Changing a nanobody against the ClpS adaptor

The target was the ATP-dependent Clp protease adaptor ClpS from Chitinophagales.

Target sequence: METEVLPIEKVAGPDTTGGARVILFNDDYHTFDEVIYQLILAINCSYKVGEKMAQTVHTEGKCLVYVGPMEECLSVSAILEEIDLKTQIDFD

Starting nanobody, numbered sequentially rather than by an antibody scheme: QVKLEESGGGSVQAGGSLRLSCAASGHFRKILMSGWFRQVPGKEREGVARISGSDGRTWYADSVRDRFTISQDNAKNTVYLQMNSLKLEDTAIYYCTLLGQGEDEKDDVGVVWGQGTQVTVSS

All structures and binding effects described here were predicted by computation, and none was measured.

1. The first candidate made the change L99I in the nanobody's CDR3, where leucine lay against the target's Asp33, Tyr37 and Tyr47. The predicted effect was strongly negative, and the starting design remained the incumbent. No reliable bound arrangement emerged. Isoleucine has the same volume as leucine but branches closer to the backbone, so this site probably depended on shape as well as hydrophobicity.

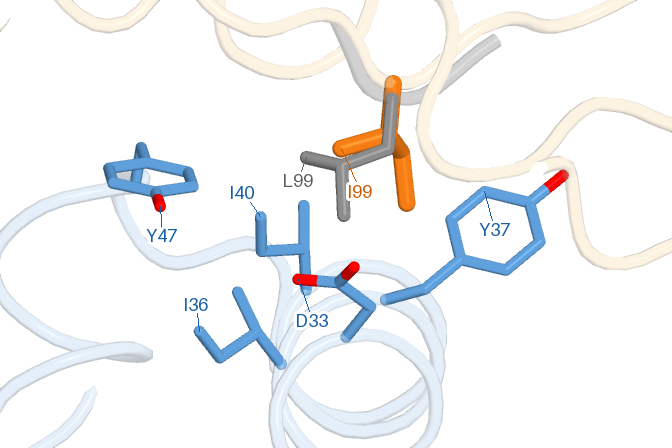
L99I laid onto the earlier design's pose near target Asp33, Tyr37 and Tyr47, with the old side chain gray, the new one orange and target residues blue. Here and below, any dashes link polar atoms that lie close in one sampled model; only those that persist from model to model count as bonds in the text.

2. L32I and R50D came together. In CDR1, Leu32 touched target Asp33. In CDR2, Arg50 rested on the target's Tyr37, hydrogen-bonded to its Gln38 and formed a salt bridge with its Glu82. The pair had a large negative predicted effect, and the complex could not be modelled with confidence. Putting an acid where arginine had paired with a glutamate was a plausible cause, though the isoleucine may have contributed.

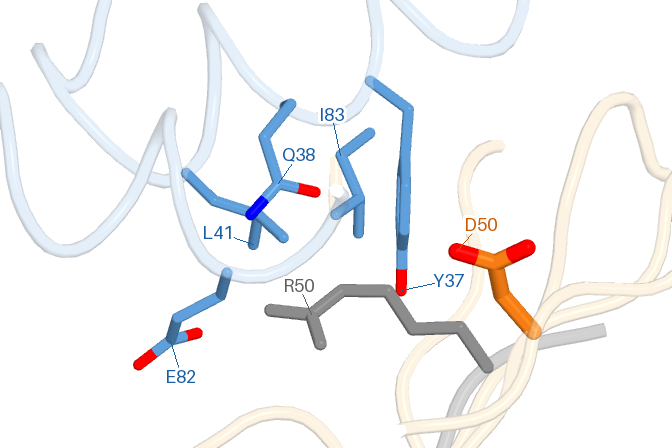
R50D with the target's Tyr37, Gln38, Glu82 and Ile83.

3. This candidate combined W59N in CDR2 with T97N in CDR3. Trp59 had covered target Glu82 and Ile83, hydrogen-bonding to the Glu82 backbone, while Thr97 hydrogen-bonded to target Tyr37. The predicted effect was strongly positive, and this became the incumbent. Asn59 kept only the Ile83 contact, whereas Asn97 retained the bond to Tyr37 and also lay against that residue. A snugger fit around the tyrosine may have helped, but the two changes were not separated.

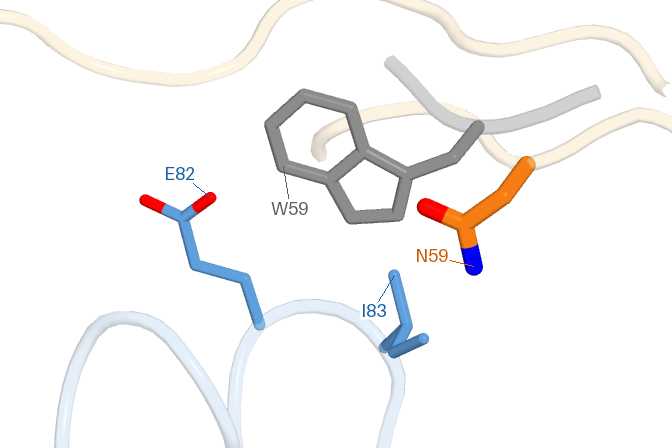
W59N beside the target's Glu82 and Ile83.

4. L99A shortened the leucine, which in the new incumbent touched target Tyr37 and Tyr47. Its predicted effect was negative by a wide margin. Alanine reached only Tyr37. Nanobody Leu32 and Ser54 picked up contacts, but Arg50 lost its salt bridge and Val111 came away from target Tyr37. A methyl group was probably too small to span the two tyrosines and steady the surrounding interface.

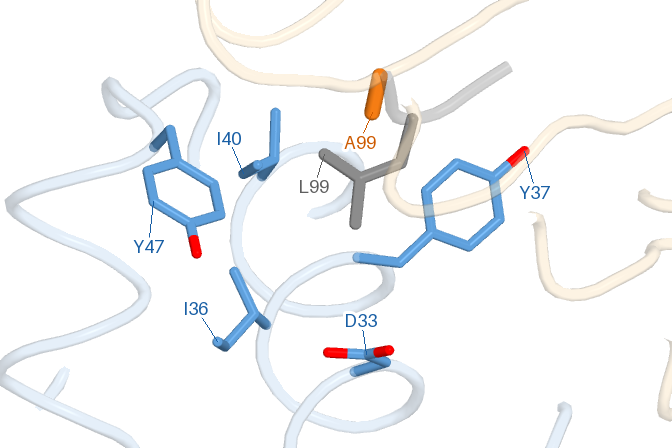
L99A among the target's Ile36, Tyr37, Ile40 and Tyr47.

5. R50H was paired with V109A. Arg50 now touched target Ile83 as well as Tyr37, Gln38 and Glu82, while Val109 in CDR3 had no consistent partner. The predicted effect was negative. His50 stayed against Tyr37 and Ile83 and hydrogen-bonded to target Glu34, but no longer engaged Gln38 or Glu82. Ala109 met target Tyr47, and nanobody Leu32 left target Asp33. Histidine's shorter reach may have been the cost, although its share was uncertain.

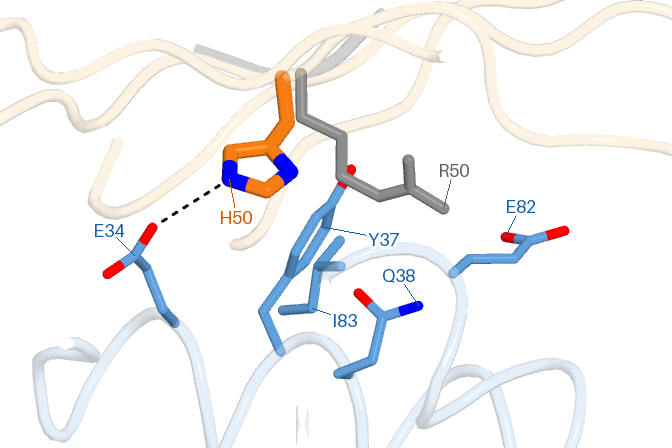
R50H with the target's Glu34, Tyr37, Gln38, Glu82 and Ile83.

6. Next came M33V and V111L. Met33 in CDR1 lay across target Asp33, Glu34 and Tyr37, and Val111 in CDR3 touched target Tyr37 and Ile40. Together they had a negative predicted effect. Both replacements kept those partners, and Leu111 added target Leu41. However, the backbone of nanobody Gly35 lost its hydrogen bond to Tyr37, and nanobody Asp55 sat near the like-charged target Glu34. A small shift in seating may have outweighed the extra hydrophobic contact.

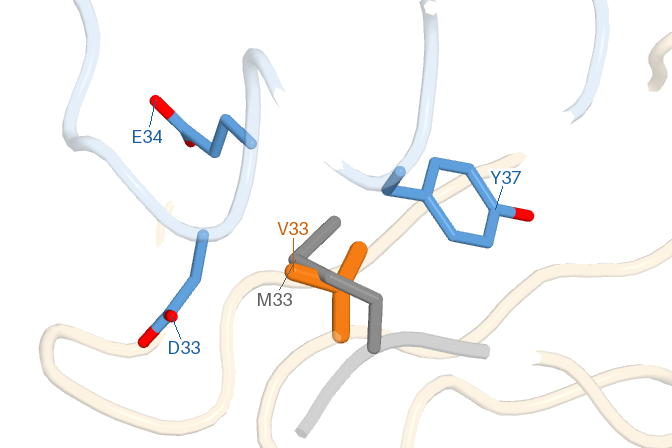
M33V facing the target's Asp33, Glu34 and Tyr37.

7. L32E and R50K replaced the leucine beside target Asp33 and the arginine that engaged target Tyr37, Gln38, Glu82 and Ile83. A strongly negative predicted effect followed. Glu32 still touched Asp33, now bringing two negative charges together. Lys50 preserved the Glu82 salt bridge and the Tyr37 contact but missed Gln38 and Ile83. Either repulsion or reduced coverage could have been responsible, and keeping the salt bridge was not enough.

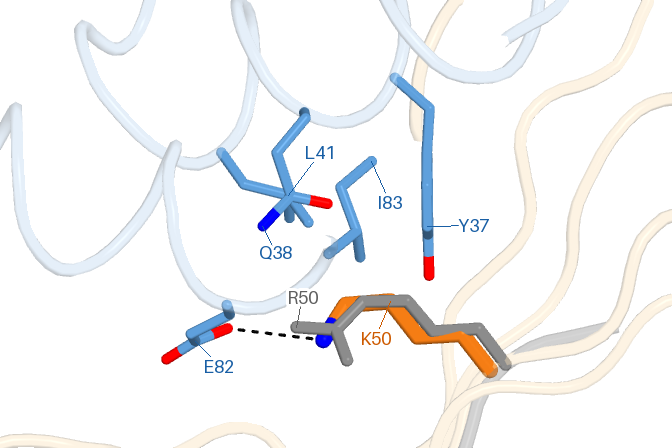
R50K with the target's Tyr37, Gln38, Glu82 and Ile83.

8. Both D108M and G110Q fell in CDR3. Asp108 had leaned on target Tyr47, and Gly110 made no lasting contact. The predicted effect was large and negative, with no trustworthy placement on the target and so no contacts to explain it. Glycine permits backbone angles that other residues resist, so the loop may have changed shape, though losing the aspartate could also have mattered.

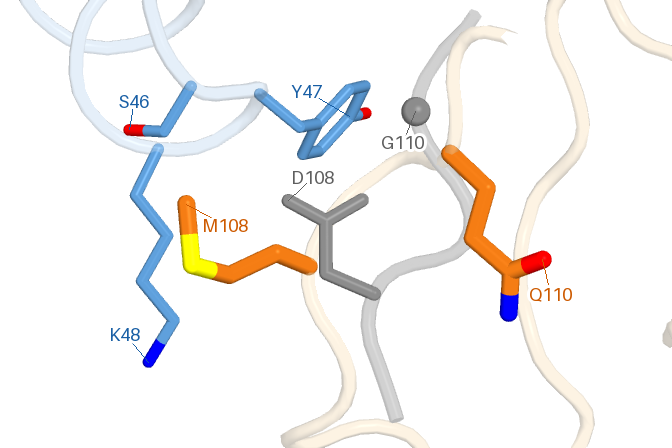
D108M and G110Q laid onto the earlier design's pose near the target's Ser46, Tyr47 and Lys48.

9. G35T was combined with N59L. Gly35 in CDR1 hydrogen-bonded through its backbone to target Tyr37, and Asn59 touched target Ile83. This candidate's predicted effect was sharply negative. Thr35 kept the backbone bond and added side-chain interactions with Tyr37, while Leu59 stayed on Ile83. Yet nanobody Arg50 lost Glu82 and Ile83, and Met33 lost target Asp33. A side chain where glycine had left room may have displaced its neighbours, though the leucine could not be excluded.

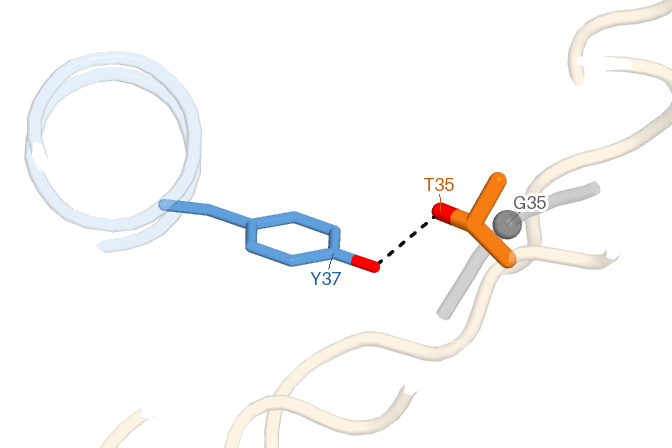
G35T next to the target's Tyr37.

10. This candidate carried R57K and L99Y. Arg57 in CDR2 hydrogen-bonded to the backbone of target Tyr29 and formed a salt bridge with target Glu34, while Leu99 touched target Tyr37 and Tyr47. The predicted effect was again strongly negative. Lys57 kept only the salt bridge. Tyr99 spread onto target Asp33 and Ile36, and framework Glu44 bonded to target Ser75. Lysine's single amino group may have been unable to serve both of arginine's partners, or the tyrosine may have been too bulky.

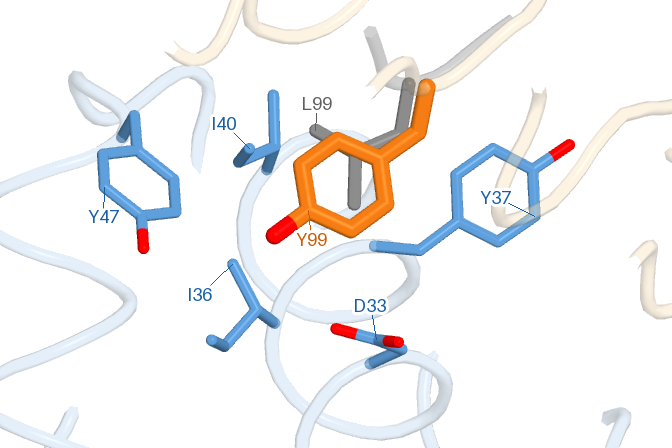
L99Y among the target's Asp33, Ile36, Tyr37 and Tyr47.

11. R50Y alone replaced the arginine that touched target Tyr37 and Ile83, hydrogen-bonded to Gln38 and paired with Glu82. The predicted effect was positive, making this the incumbent. Tyr50 lay against all of those residues and exchanged the salt bridge for a hydrogen bond to Glu82. Nanobody Ser52 and Ser54 gained hydrogen bonds to target Glu34, and Met33 moved from target Asp33 to Ile83. A broad ring with a polar tip seemed to suit this mixed surface, so positive charge was dispensable.

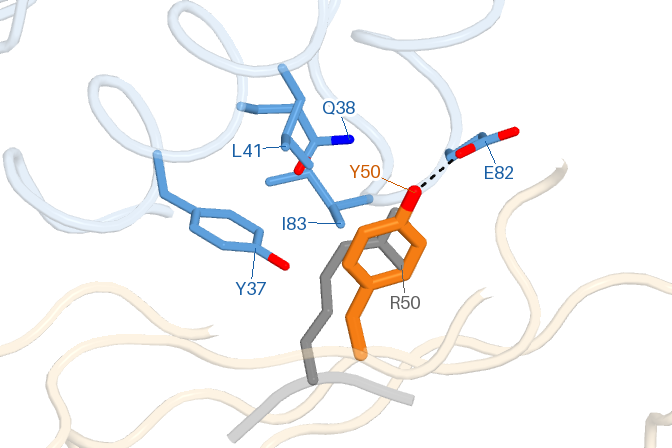
R50Y with the target's Tyr37, Gln38, Glu82 and Ile83.

12. N59W restored the starting tryptophan in place of an asparagine that, in this incumbent, touched target Ile83 and hydrogen-bonded to target Asp84. With a positive predicted effect, this candidate took over as incumbent. Trp59 lay against target Tyr29 and Ile83 and hydrogen-bonded to Asp84 and the Ile83 backbone. The indole probably added buried surface without sacrificing polar bonding. This hinted that T97N had driven the gain in candidate 3, although position 50 had changed since then.

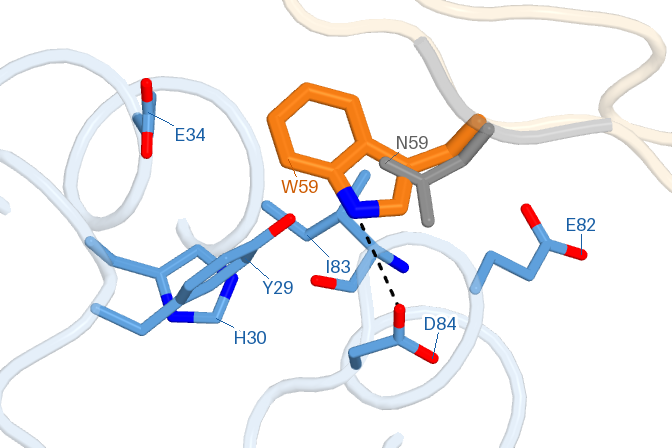
N59W near the target's Tyr29, Ile83 and Asp84.

13. S52D changed a CDR2 serine that touched and hydrogen-bonded to target Glu34. The predicted effect was heavily negative. Asp52 remained against Glu34, but with a like charge in place of the bond. Other nanobody contacts went too: Met33 with target Ile83, Arg57's stacking against target Tyr29, and a hydrogen bond that Tyr50 made to target Gln38 in the incumbent. Repulsion between the acids likely loosened this whole region.

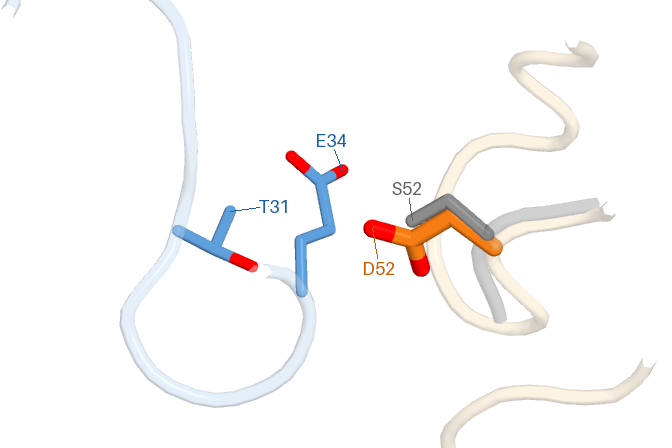
S52D beside the target's Thr31 and Glu34.

14. L32N and S34P both altered CDR1, where Leu32 touched target Asp33 and Ser34 only grazed target Tyr37. Their joint predicted effect was strongly negative. Asn32 hydrogen-bonded to Asp33, and Pro34 found no stable partner. Nanobody Gly35 lost its bond to Tyr37, Met33 slid from target Ile83 to Asp33, and Tyr50 bonded to target Glu34 instead of Gln38. Proline may have distorted the backbone next to Gly35, though it was not tested alone.

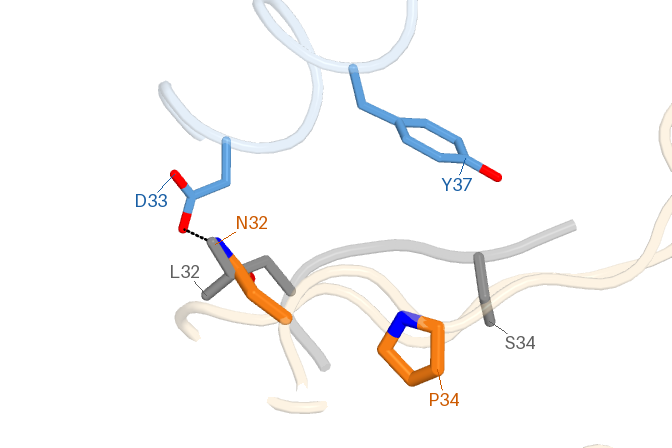
L32N and S34P with the target's Asp33 and Tyr37.

15. S34I altered only the serine at the edge of target Tyr37. The predicted effect came out negative. Ile34 likewise just brushed the tyrosine, but nanobody Met33 swapped target Ile83 for Asp33, and Tyr50 lost target Gln38. New contacts from framework Phe37 to target Tyr37 and from the framework Gly47 backbone to target Glu82 did not compensate. Position 34 probably acted indirectly, by positioning its neighbours.

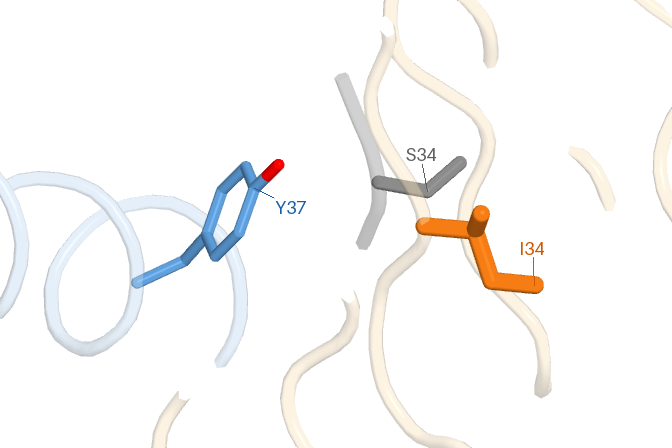
S34I near the target's Tyr37.

16. M33V was tried by itself, with the methionine now spanning target Glu34, Tyr37 and Ile83. The change had a large negative predicted effect, and no dependable complex was obtained. Short, branched valine presumably lacked methionine's flexible reach. That reach may have mattered more with Ile83 involved, since candidate 6 had suffered less, but that candidate also differed elsewhere.

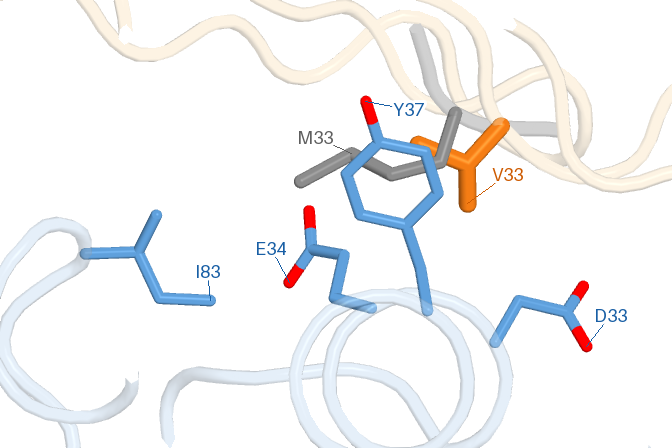
M33V with the target's Glu34, Tyr37 and Ile83.

17. S34D and V111L replaced the serine skimming target Tyr37 and the valine against target Tyr37 and Ile40. The predicted effect was negative, so the incumbent stayed. Asp34 made little contact, and Leu111 again added target Leu41. Nanobody Met33 shifted from target Ile83 to Asp33, and Tyr50 lost target Gln38. The same shifts had followed S34I, which suggested position 34 as their source without clearing the leucine.

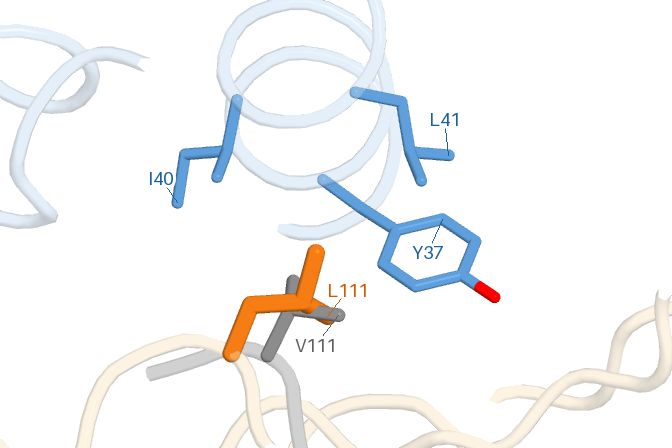
V111L against the target's Tyr37, Ile40 and Leu41.

Candidate 12 was the best overall, with a confidently modelled interface and predicted binding far better than the start's. Because Trp59 had been restored, it differed from the start only by R50Y and T97N.

Final sequence: QVKLEESGGGSVQAGGSLRLSCAASGHFRKILMSGWFRQVPGKEREGVAYISGSDGRTWYADSVRDRFTISQDNAKNTVYLQMNSLKLEDTAIYYCNLLGQGEDEKDDVGVVWGQGTQVTVSS

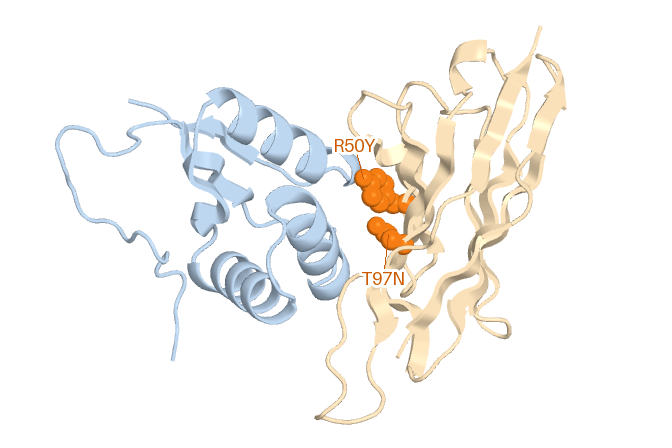
The whole final complex, with the target pale blue, the nanobody pale orange and side chains that differ from the start as orange spheres.

The predictions favored a binder that surrounded the target's Tyr37. On the nanobody, that meant Gly35 and Asn97 for hydrogen bonds, flexible Met33 reaching across to target Ile83, and leucine at 99 spanning to target Tyr47. Val111 covered target Ile40, while framework Phe37 and Trp113 covered target Leu41.

Around the target's Glu82, Ile83 and Asp84, the models preferred large aromatic side chains able to hydrogen-bond, namely the nanobody's Tyr50 and Trp59. Target Glu34 was well served by hydrogen-bond donors, with nanobody Ser52 supplying a hydroxyl and Arg57 both a salt bridge and a bond to the target's Tyr29 backbone.

The predictions disfavored an acid at nanobody position 52, shortening or reshaping Leu99, valine at 33 and the tested replacements for Ser34. Acids at 32 and 50, a side chain at 35 and leucine at 111 also appeared in losing candidates, though only alongside other changes. Extra local contacts were not favored when they came with the loss of established ones nearby.